User: One tyrosine in the single-stranded DNA-binding protein of Clostridium touches two helices of an 83-residue minibinder.

The target is: MNKVYLIGRVTRDLELQHYGTSKRSYIQFTLAVNEYNSATKQDSTNFINVVAFDRKAEILSQYITKGHKLSIQGKIRTGSYFDKNNEKKYTVDIILDDFNFIDNKPNVI

The binder starts as: DEEEFGQKIDRLGELIEQEDPANMDEIVEIFREAKRLLNKLLRTSPDGAEYERQFNFPMYLAYMYLGGMSDAFLRQLAEIANQ

Structure prediction before any mutation:
């Protein structure tokens, strides 16, 4: 079983991307996942890379604005490559399966 | 050249998404062909950043879907990327 559930905020405005002659849609974005420790009164943030394809990517691109809060469901994928110095590097990404926007209006005071 | 490049990118996406190590040799060959076309397009077209993005995204997918299966495959991809 490979399932991830995250709630966080989009870190920047992003545009829908396409590739090939088929113009398949994709979007890559980073989700800021905050944790507050009430005992230490400290915040920490994890920045999680997410990839979405096809209709999910198209819908997200219409609504992605920096700071939007969303929930995502997906799978963890790890990757690896050799860099220019012949050093092996590792990546971690979430492949999006589903999402929901959570935010109401900004400036809720 | 632009159309042929795009068709290579389409084929790469199809093969990589199967997540089948039996496709690795064909994937590498298509990346070699696509890199040659990319380098030509970069010399002749003002849209170089778009063509690089078109090439780099399937490479990223290959790292993610297939890279854990073979270091030899990853080294071939790294060689191609640095041409």
């Amino acid at each position: 079983m490979n399932k991830v559930y995250l709630i966080g905020r989009v870190t920047r405005d992003l545009e829908l991307q396409h590739y090939g002659t088929s113009k398949r849609s994709y979007i890559q974005f980073t989700l800021a996942v905050n944790e507050y420790n009430s005992a230490t009164k400290q915040d920490s943030t994890n920045f999680i890379n997410v990839v979405a394809f096809d209709r999910k990517a198209e819908i997200l691109s219409q609504y992605i604005t920096k700071g939007h809060k969303l929930s995502i469901q997906g799978k963890i994928r790890t990757g690896s490559y050799f860099d220019k110095n012949n050093e092996k590097k590792y990546t971690v990404d979430i492949i999006l399966d589903d999402f929901n926007f959570i935010d109401n209006k900004p400036n809720v005071i | 050249d632009e159309e042929e490049f795009g068709q290579k990118i389409d084929r790469l996406g199809e093969l990589i998404e199967q997540e089948d190590p039996a496709n690795m040799d064909e994937i590498v060959e298509i990346f070699r062909e696509a890199k040659r076309l990319l380098n030509k397009l970069l010399r002749t077209s003002p849209d170089g950043a778009e063509y690089e993005r078109q090439f780099n995204f399937p490479m990223y997918l290959a790292y993610m879907y297939l890279g854990g299966m073979s270091d030899a495959f990853l080294r071939q991809l790294a060689e191609i990327a640095n041409q």

What surrounds that tyrosine?

Reply: It is the target's Tyr19, on a mostly beta-strand surface with fellow aromatics Tyr26, Phe53, Tyr81 and Phe82. Every structure and binding outcome here is computed, not measured.

User: Is weaker binding predicted for tyrosine 63 to leucine with tyrosine 65 to isoleucine, in the binder's third helix?

Reply: Yes, weaker binding is predicted. Leu63 still rests against target Tyr81, but Ile65 gives up the tyrosine's contact with target Arg77. This step cannot separate their effects.

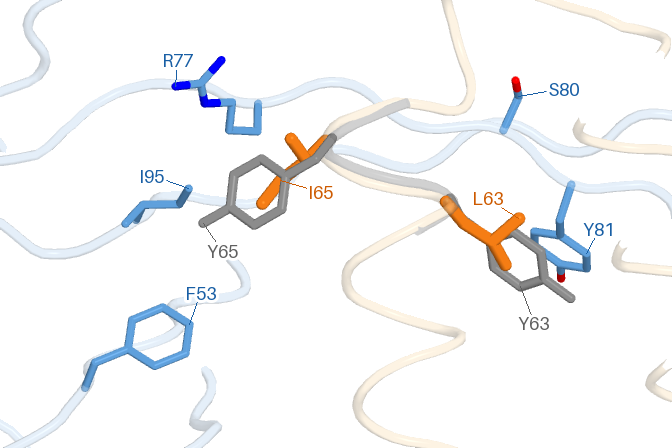
Tyrosine 63 to leucine and tyrosine 65 to isoleucine near target Tyr81 and Arg77, with old side chains gray, new ones orange and target residues blue. These views use one predicted model apiece and draw its polar contacts as dashes; some don't hold up in repeat predictions, and the text doesn't count them.

User: Would phenylalanine 57 to glutamine with methionine 64 to threonine, in that helix, hurt the predicted grip?

Reply: Yes, the predicted grip is much weaker. Phe57 originally lies against target Tyr19, Tyr26, Gln28 and Phe53, and Met64 against Arg77, Asp93 and Ile95. With both made polar, no reliable placement emerges, possibly for want of hydrophobic contact.

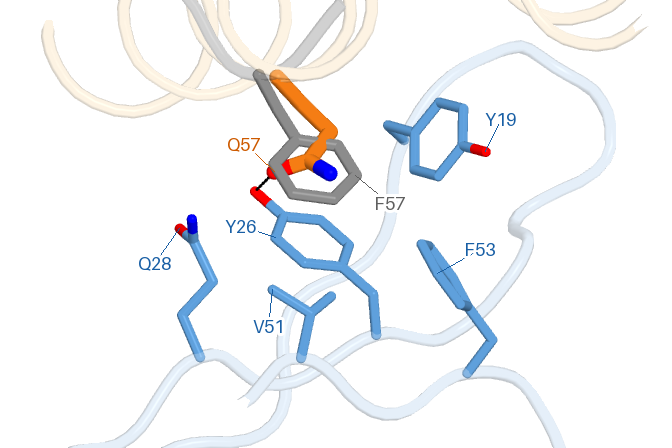
Phenylalanine 57 to glutamine, by target Tyr19, Tyr26 and Phe53.

User: Is arginine 53 to tyrosine with glycine 67 to leucine, also in helix three, better or worse?

Reply: Far worse, by prediction. The binder's Tyr53 keeps target Gln17 but lacks arginine's hydrogen bonds to Tyr26 and the His18 backbone. Leu67 adds bulk against target Thr78. Either lost bonds or crowding could be responsible.

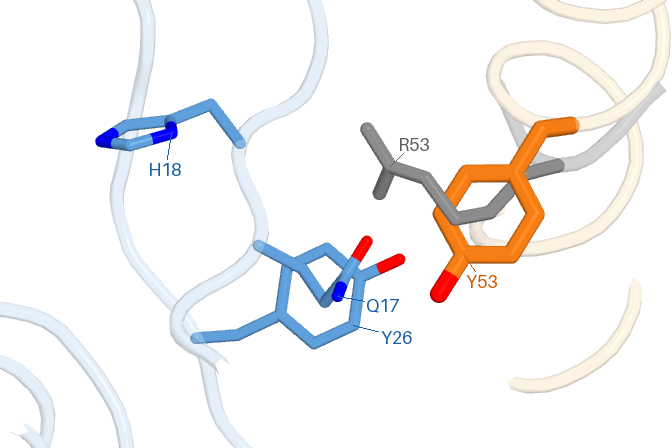
Arginine 53 to tyrosine, by target Gln17, His18 and Tyr26.

User: Is isoleucine 9 to aspartate, in helix one, with phenylalanine 57 to leucine expected to bind less well?

Reply: Yes, far weaker binding is expected. Asp9 abandons isoleucine's contact with target Tyr19 and Gly20, while Leu57 retains only Tyr26. Binder Asp10 also loses its bonds to target Ser22. Both substitutions remove nonpolar surface near Tyr19, a plausible cost.

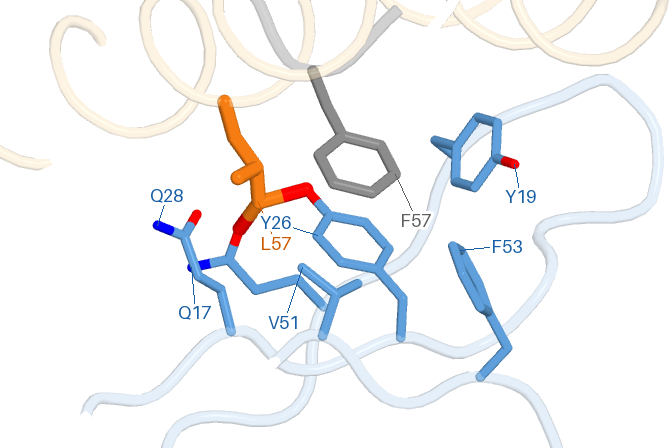
Phenylalanine 57 to leucine, by target Tyr19, Tyr26 and Phe53.

User: Would glutamate 3 to methionine, in helix one, with methionine 64 to isoleucine loosen the modelled hold?

Reply: No, predicted binding holds steady. Position 3 only grazes target Thr21 either way. Ile64 merely brushes the target residues methionine leans on, so close packing there may be dispensable. The starting design stays.

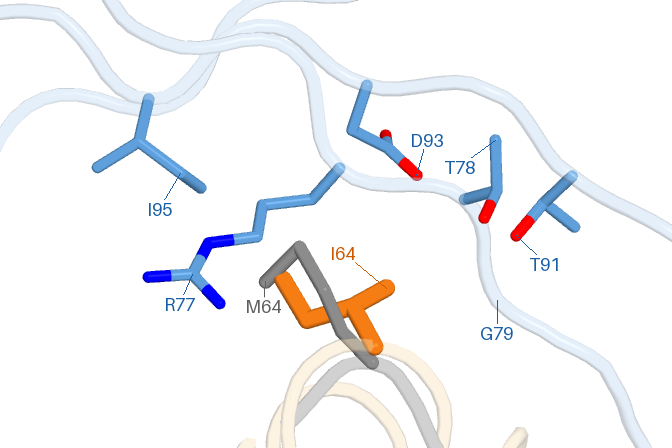
Methionine 64 to isoleucine, by target Arg77, Asp93 and Ile95.

User: Better or worse with isoleucine 9 to methionine and, in helix three, tyrosine 60 to lysine?

Reply: Better, in the model, and both carry forward. Lys60 replaces tyrosine's hydrogen bond to target Asp93 with a salt bridge and lies against Gln28. Met9 touches target Tyr19 only lightly, while binder Gly6 gains a backbone hydrogen bond with target Thr21. The charge pairing may help, but neither substitution is isolated.

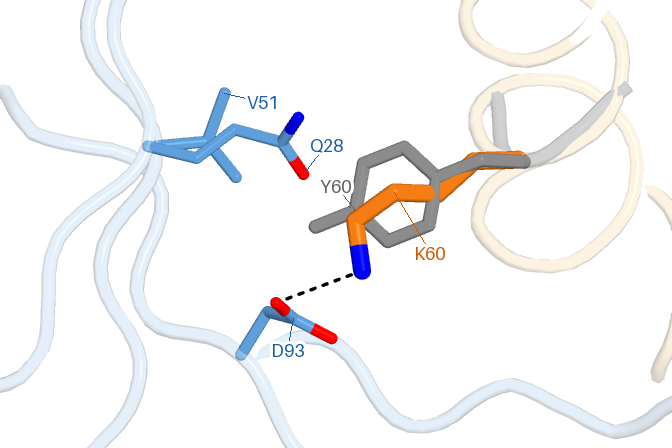
Tyrosine 60 to lysine, by target Gln28 and Asp93.

User: Would one expect alanine 78 to lysine, in helix four, to trail the best design so far?

Reply: No, comparable binding is expected, and alanine stays. Where alanine skims target Phe82, lysine reaches Phe82 and Lys84 and hydrogen-bonds to Asn86. Binder Arg75 loses its own bond to Asn86, so the changes may cancel.

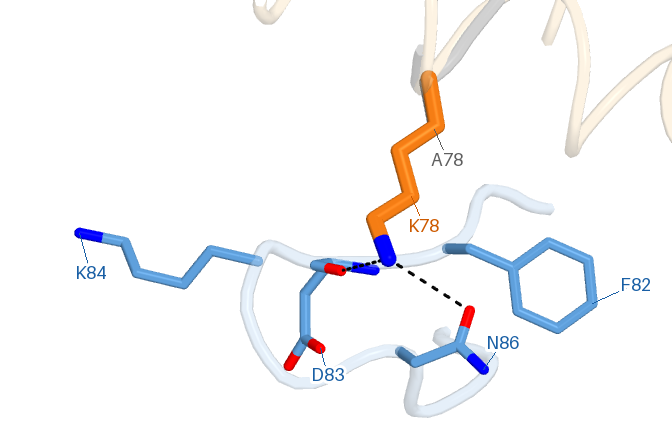
Alanine 78 to lysine, by target Phe82, Lys84 and Asn86.

User: Would methionine 9 to tryptophan with phenylalanine 57 to tryptophan hurt the computed grip?

Reply: Yes, it is predicted to suffer severely. Trp57 keeps all of phenylalanine's partners, which now include target Val51. Trp9 presses on target Gly20, and binder Gln54 loses its hold on Tyr19 and Gly20, suggesting that added bulk displaces this stretch.

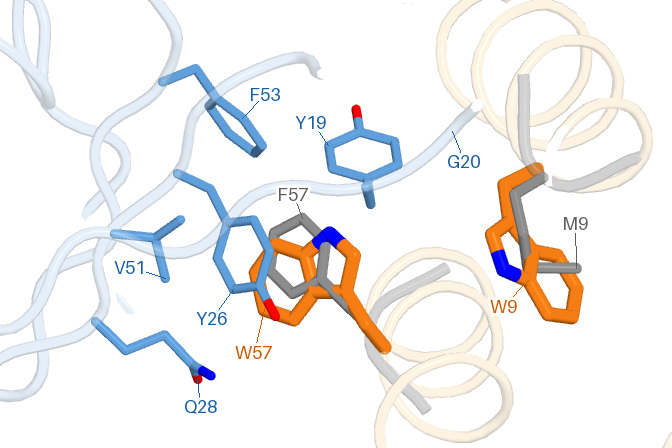
Methionine 9 and phenylalanine 57 to tryptophan, by target Tyr19, Gly20 and Phe53.

User: Is tyrosine 63 to leucine alone better or worse?

Reply: Worse, by prediction. Both side chains contact target Tyr81, so the contacts leave this unexplained. Leucine's branched shape may fit that ring less well.

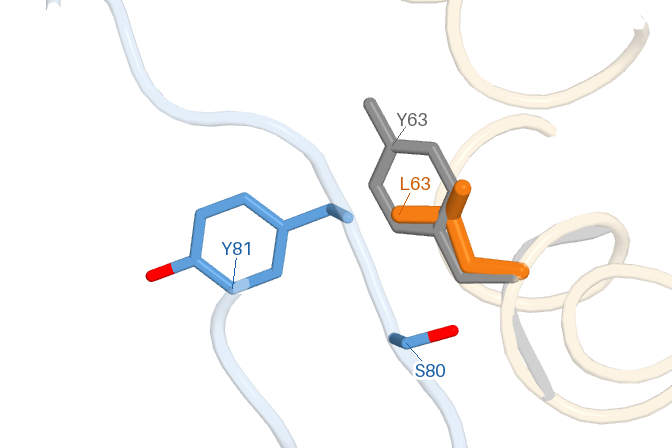
Tyrosine 63 to leucine, by target Ser80 and Tyr81.

User: Is glutamine 54 to glutamate, in helix three, with phenylalanine 57 to tryptophan expected to bind less well?

Reply: No, similar binding is expected, and neither is kept. Glu54 preserves the contact with target Tyr19 and the bond to the Gly20 backbone, and Trp57 covers the same patch as phenylalanine. That casts suspicion on Trp9 in the earlier tryptophan pair.

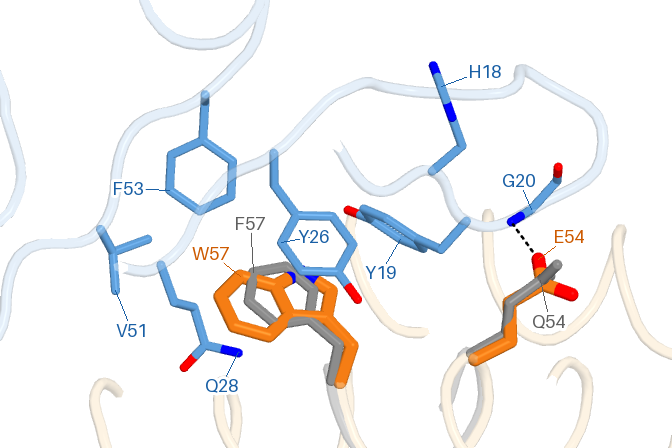
Glutamine 54 to glutamate and phenylalanine 57 to tryptophan, by target Tyr19, Gly20 and Tyr26.

User: Would proline 58 to leucine, in helix three, weaken the modelled hold?

Reply: No, the predicted hold improves greatly, and Leu58 joins the best design so far. Both residues meet target Tyr19, but leucine may cover the ring better and steady the helix by restoring the backbone NH that proline lacks. Binder Lys60 also shifts from leaning on target Gln28 to hydrogen-bonding with it.

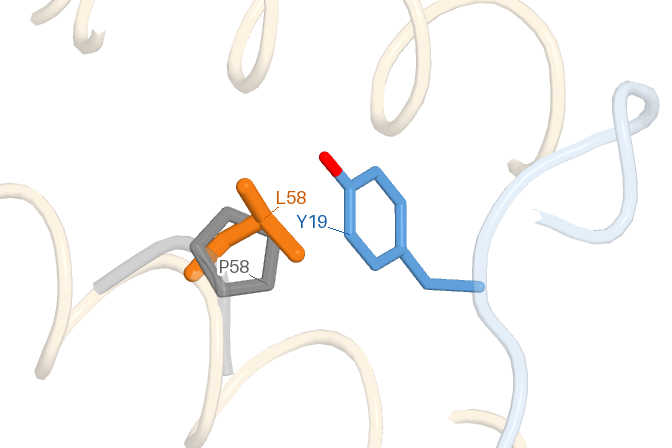
Proline 58 to leucine, by target Tyr19.

User: Better or worse with tyrosine 63 to glutamate?

Reply: Neither; it is modelled as about the same, and tyrosine stays. Glu63 still lies against target Tyr81, though binder Leu74 loses that contact. A ring seems unnecessary at 63.

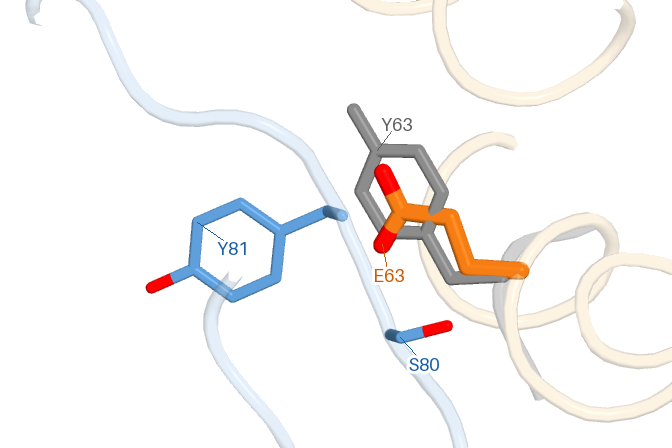
Tyrosine 63 to glutamate, by target Ser80 and Tyr81.

User: Is weaker binding predicted for glycine 13 to histidine, in helix one, with leucine 38 to alanine, in helix two?

Reply: Yes, far weaker binding is predicted. Unlike glycine, His13 hydrogen-bonds to target Tyr19 and Arg24, but binder Gly6 and Asp10 lose their bonds to target Thr21 and Ser22, respectively. Histidine may wedge the helix away. Position 38 has no lasting target contact, though alanine could loosen the binder's fold.

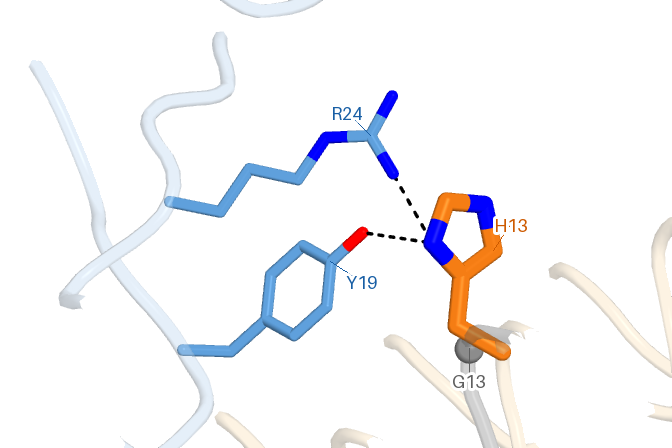
Glycine 13 to histidine, by target Tyr19 and Arg24.

User: Would methionine 64 to glutamine with alanine 78 to leucine hurt the predicted grip?

Reply: Yes, the computed grip weakens. Gln64 leaves target Ile95 and hydrogen-bonds to Asp93, which loses its salt bridge with binder Lys60. Leu78 touches target Phe82, as alanine now does. The polar swap may be a poor trade.

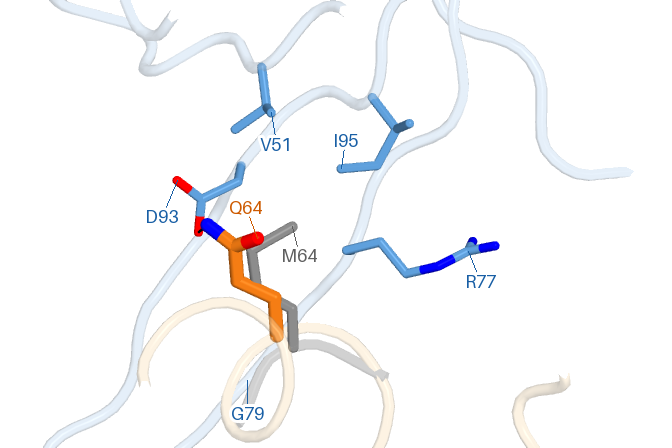
Methionine 64 to glutamine, by target Asp93 and Ile95.

User: Is glutamate 19 to tryptophan, in a binder loop, with phenylalanine 57 to tyrosine better or worse?

Reply: Worse, by prediction. Trp19 trades a salt bridge with target Arg77 for packing against it. Tyr57 loses target Val51 and Phe53, perhaps because its hydroxyl suits those nonpolar neighbours poorly. Either could matter.

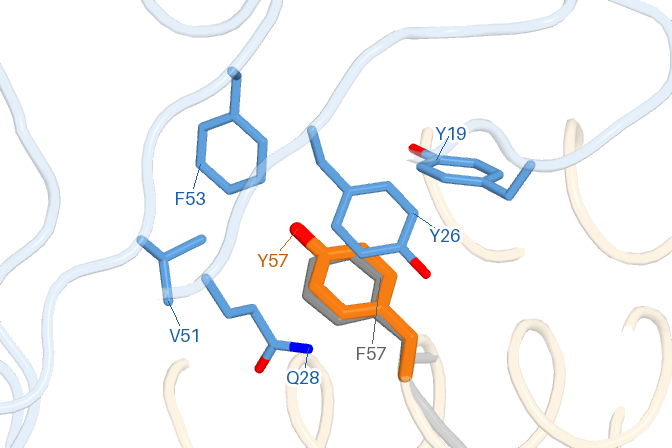
Phenylalanine 57 to tyrosine, by target Tyr26, Val51 and Phe53.

User: Is methionine 64 to glutamine with tyrosine 65 to phenylalanine expected to bind less well?

Reply: Yes, weaker binding is predicted. Gln64 again exchanges target Ile95 for a bond to Asp93, although Phe65 settles onto Ile95, which tyrosine only skims. Glutamine is the common suspect in these two steps, but never appears alone.

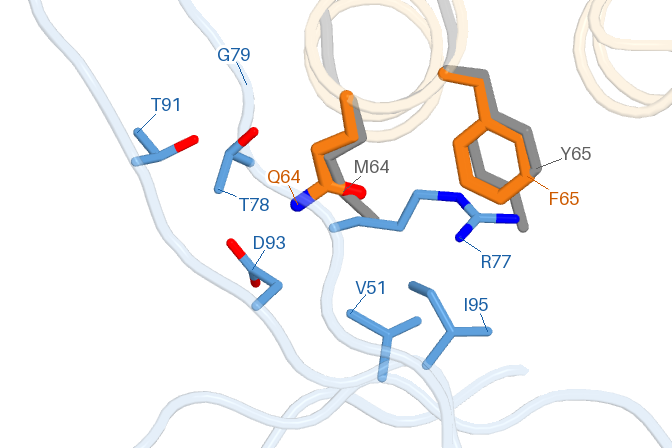
Methionine 64 to glutamine and tyrosine 65 to phenylalanine, by target Asp93 and Ile95.

User: Would phenylalanine 57 to methionine loosen the modelled hold?

Reply: Yes, predicted binding weakens. Met57 keeps target Tyr26, Gln28 and Phe53 but misses Tyr19 and Val51. A slender chain apparently cannot span the patch as a broad ring does.

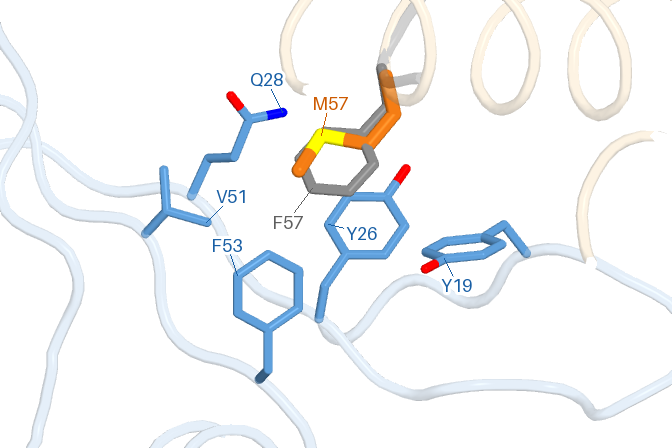
Phenylalanine 57 to methionine, by target Tyr19, Tyr26, Val51 and Phe53.

User: Better or worse with tyrosine 63 to phenylalanine?

Reply: Neither; the prediction is about the same, and tyrosine stays. Phe63 keeps the contact with target Tyr81, so the hydroxyl seems to add little.

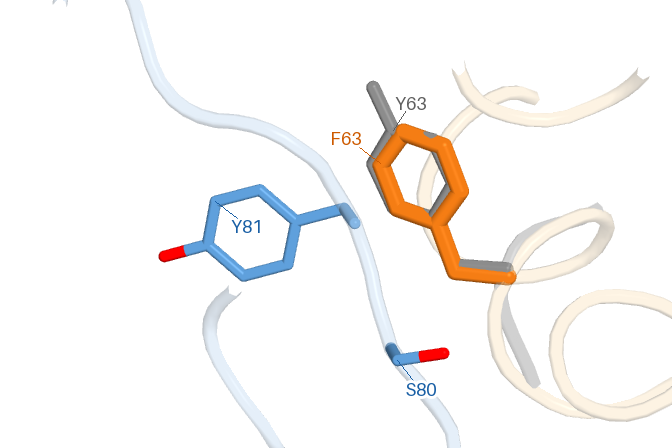
Tyrosine 63 to phenylalanine, by target Ser80 and Tyr81.

User: Which design is best overall, and what does this target want?

Reply: It combines isoleucine 9 to methionine, tyrosine 60 to lysine and proline 58 to leucine. It is predicted to bind far better than the start, with a confidently modelled interface.

Its sequence is: DEEEFGQKMDRLGELIEQEDPANMDEIVEIFREAKRLLNKLLRTSPDGAEYERQFNFLMKLAYMYLGGMSDAFLRQLAEIANQ

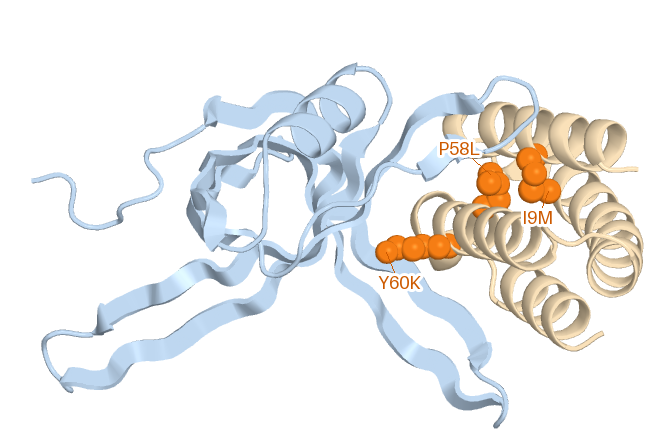
The final complex, with the target pale blue, the binder pale orange and the changed side chains as orange spheres.

The predictions favor nonpolar cover around target Tyr19: leucine at binder position 58, and phenylalanine, or perhaps tryptophan, at 57, reaching across to Val51 and Phe53. They favor lysine at 60 facing target Asp93, with methionine at 9, and a nonpolar residue at 64 near target Ile95. Position 63 accepts tyrosine, phenylalanine or glutamate.

The best model also keeps binder Asp10 bonded to target Thr21 and Ser22, Glu17 and Glu19 paired with target Arg24 and Arg77, and helix four against target Phe82.

The predictions disfavor proline at 58, methionine at 57 and leucine at 63. On the less certain evidence of paired substitutions, they also disfavor aspartate or tryptophan at 9, histidine at 13, glutamine or threonine at 64, and glutamine, leucine or tyrosine at 57.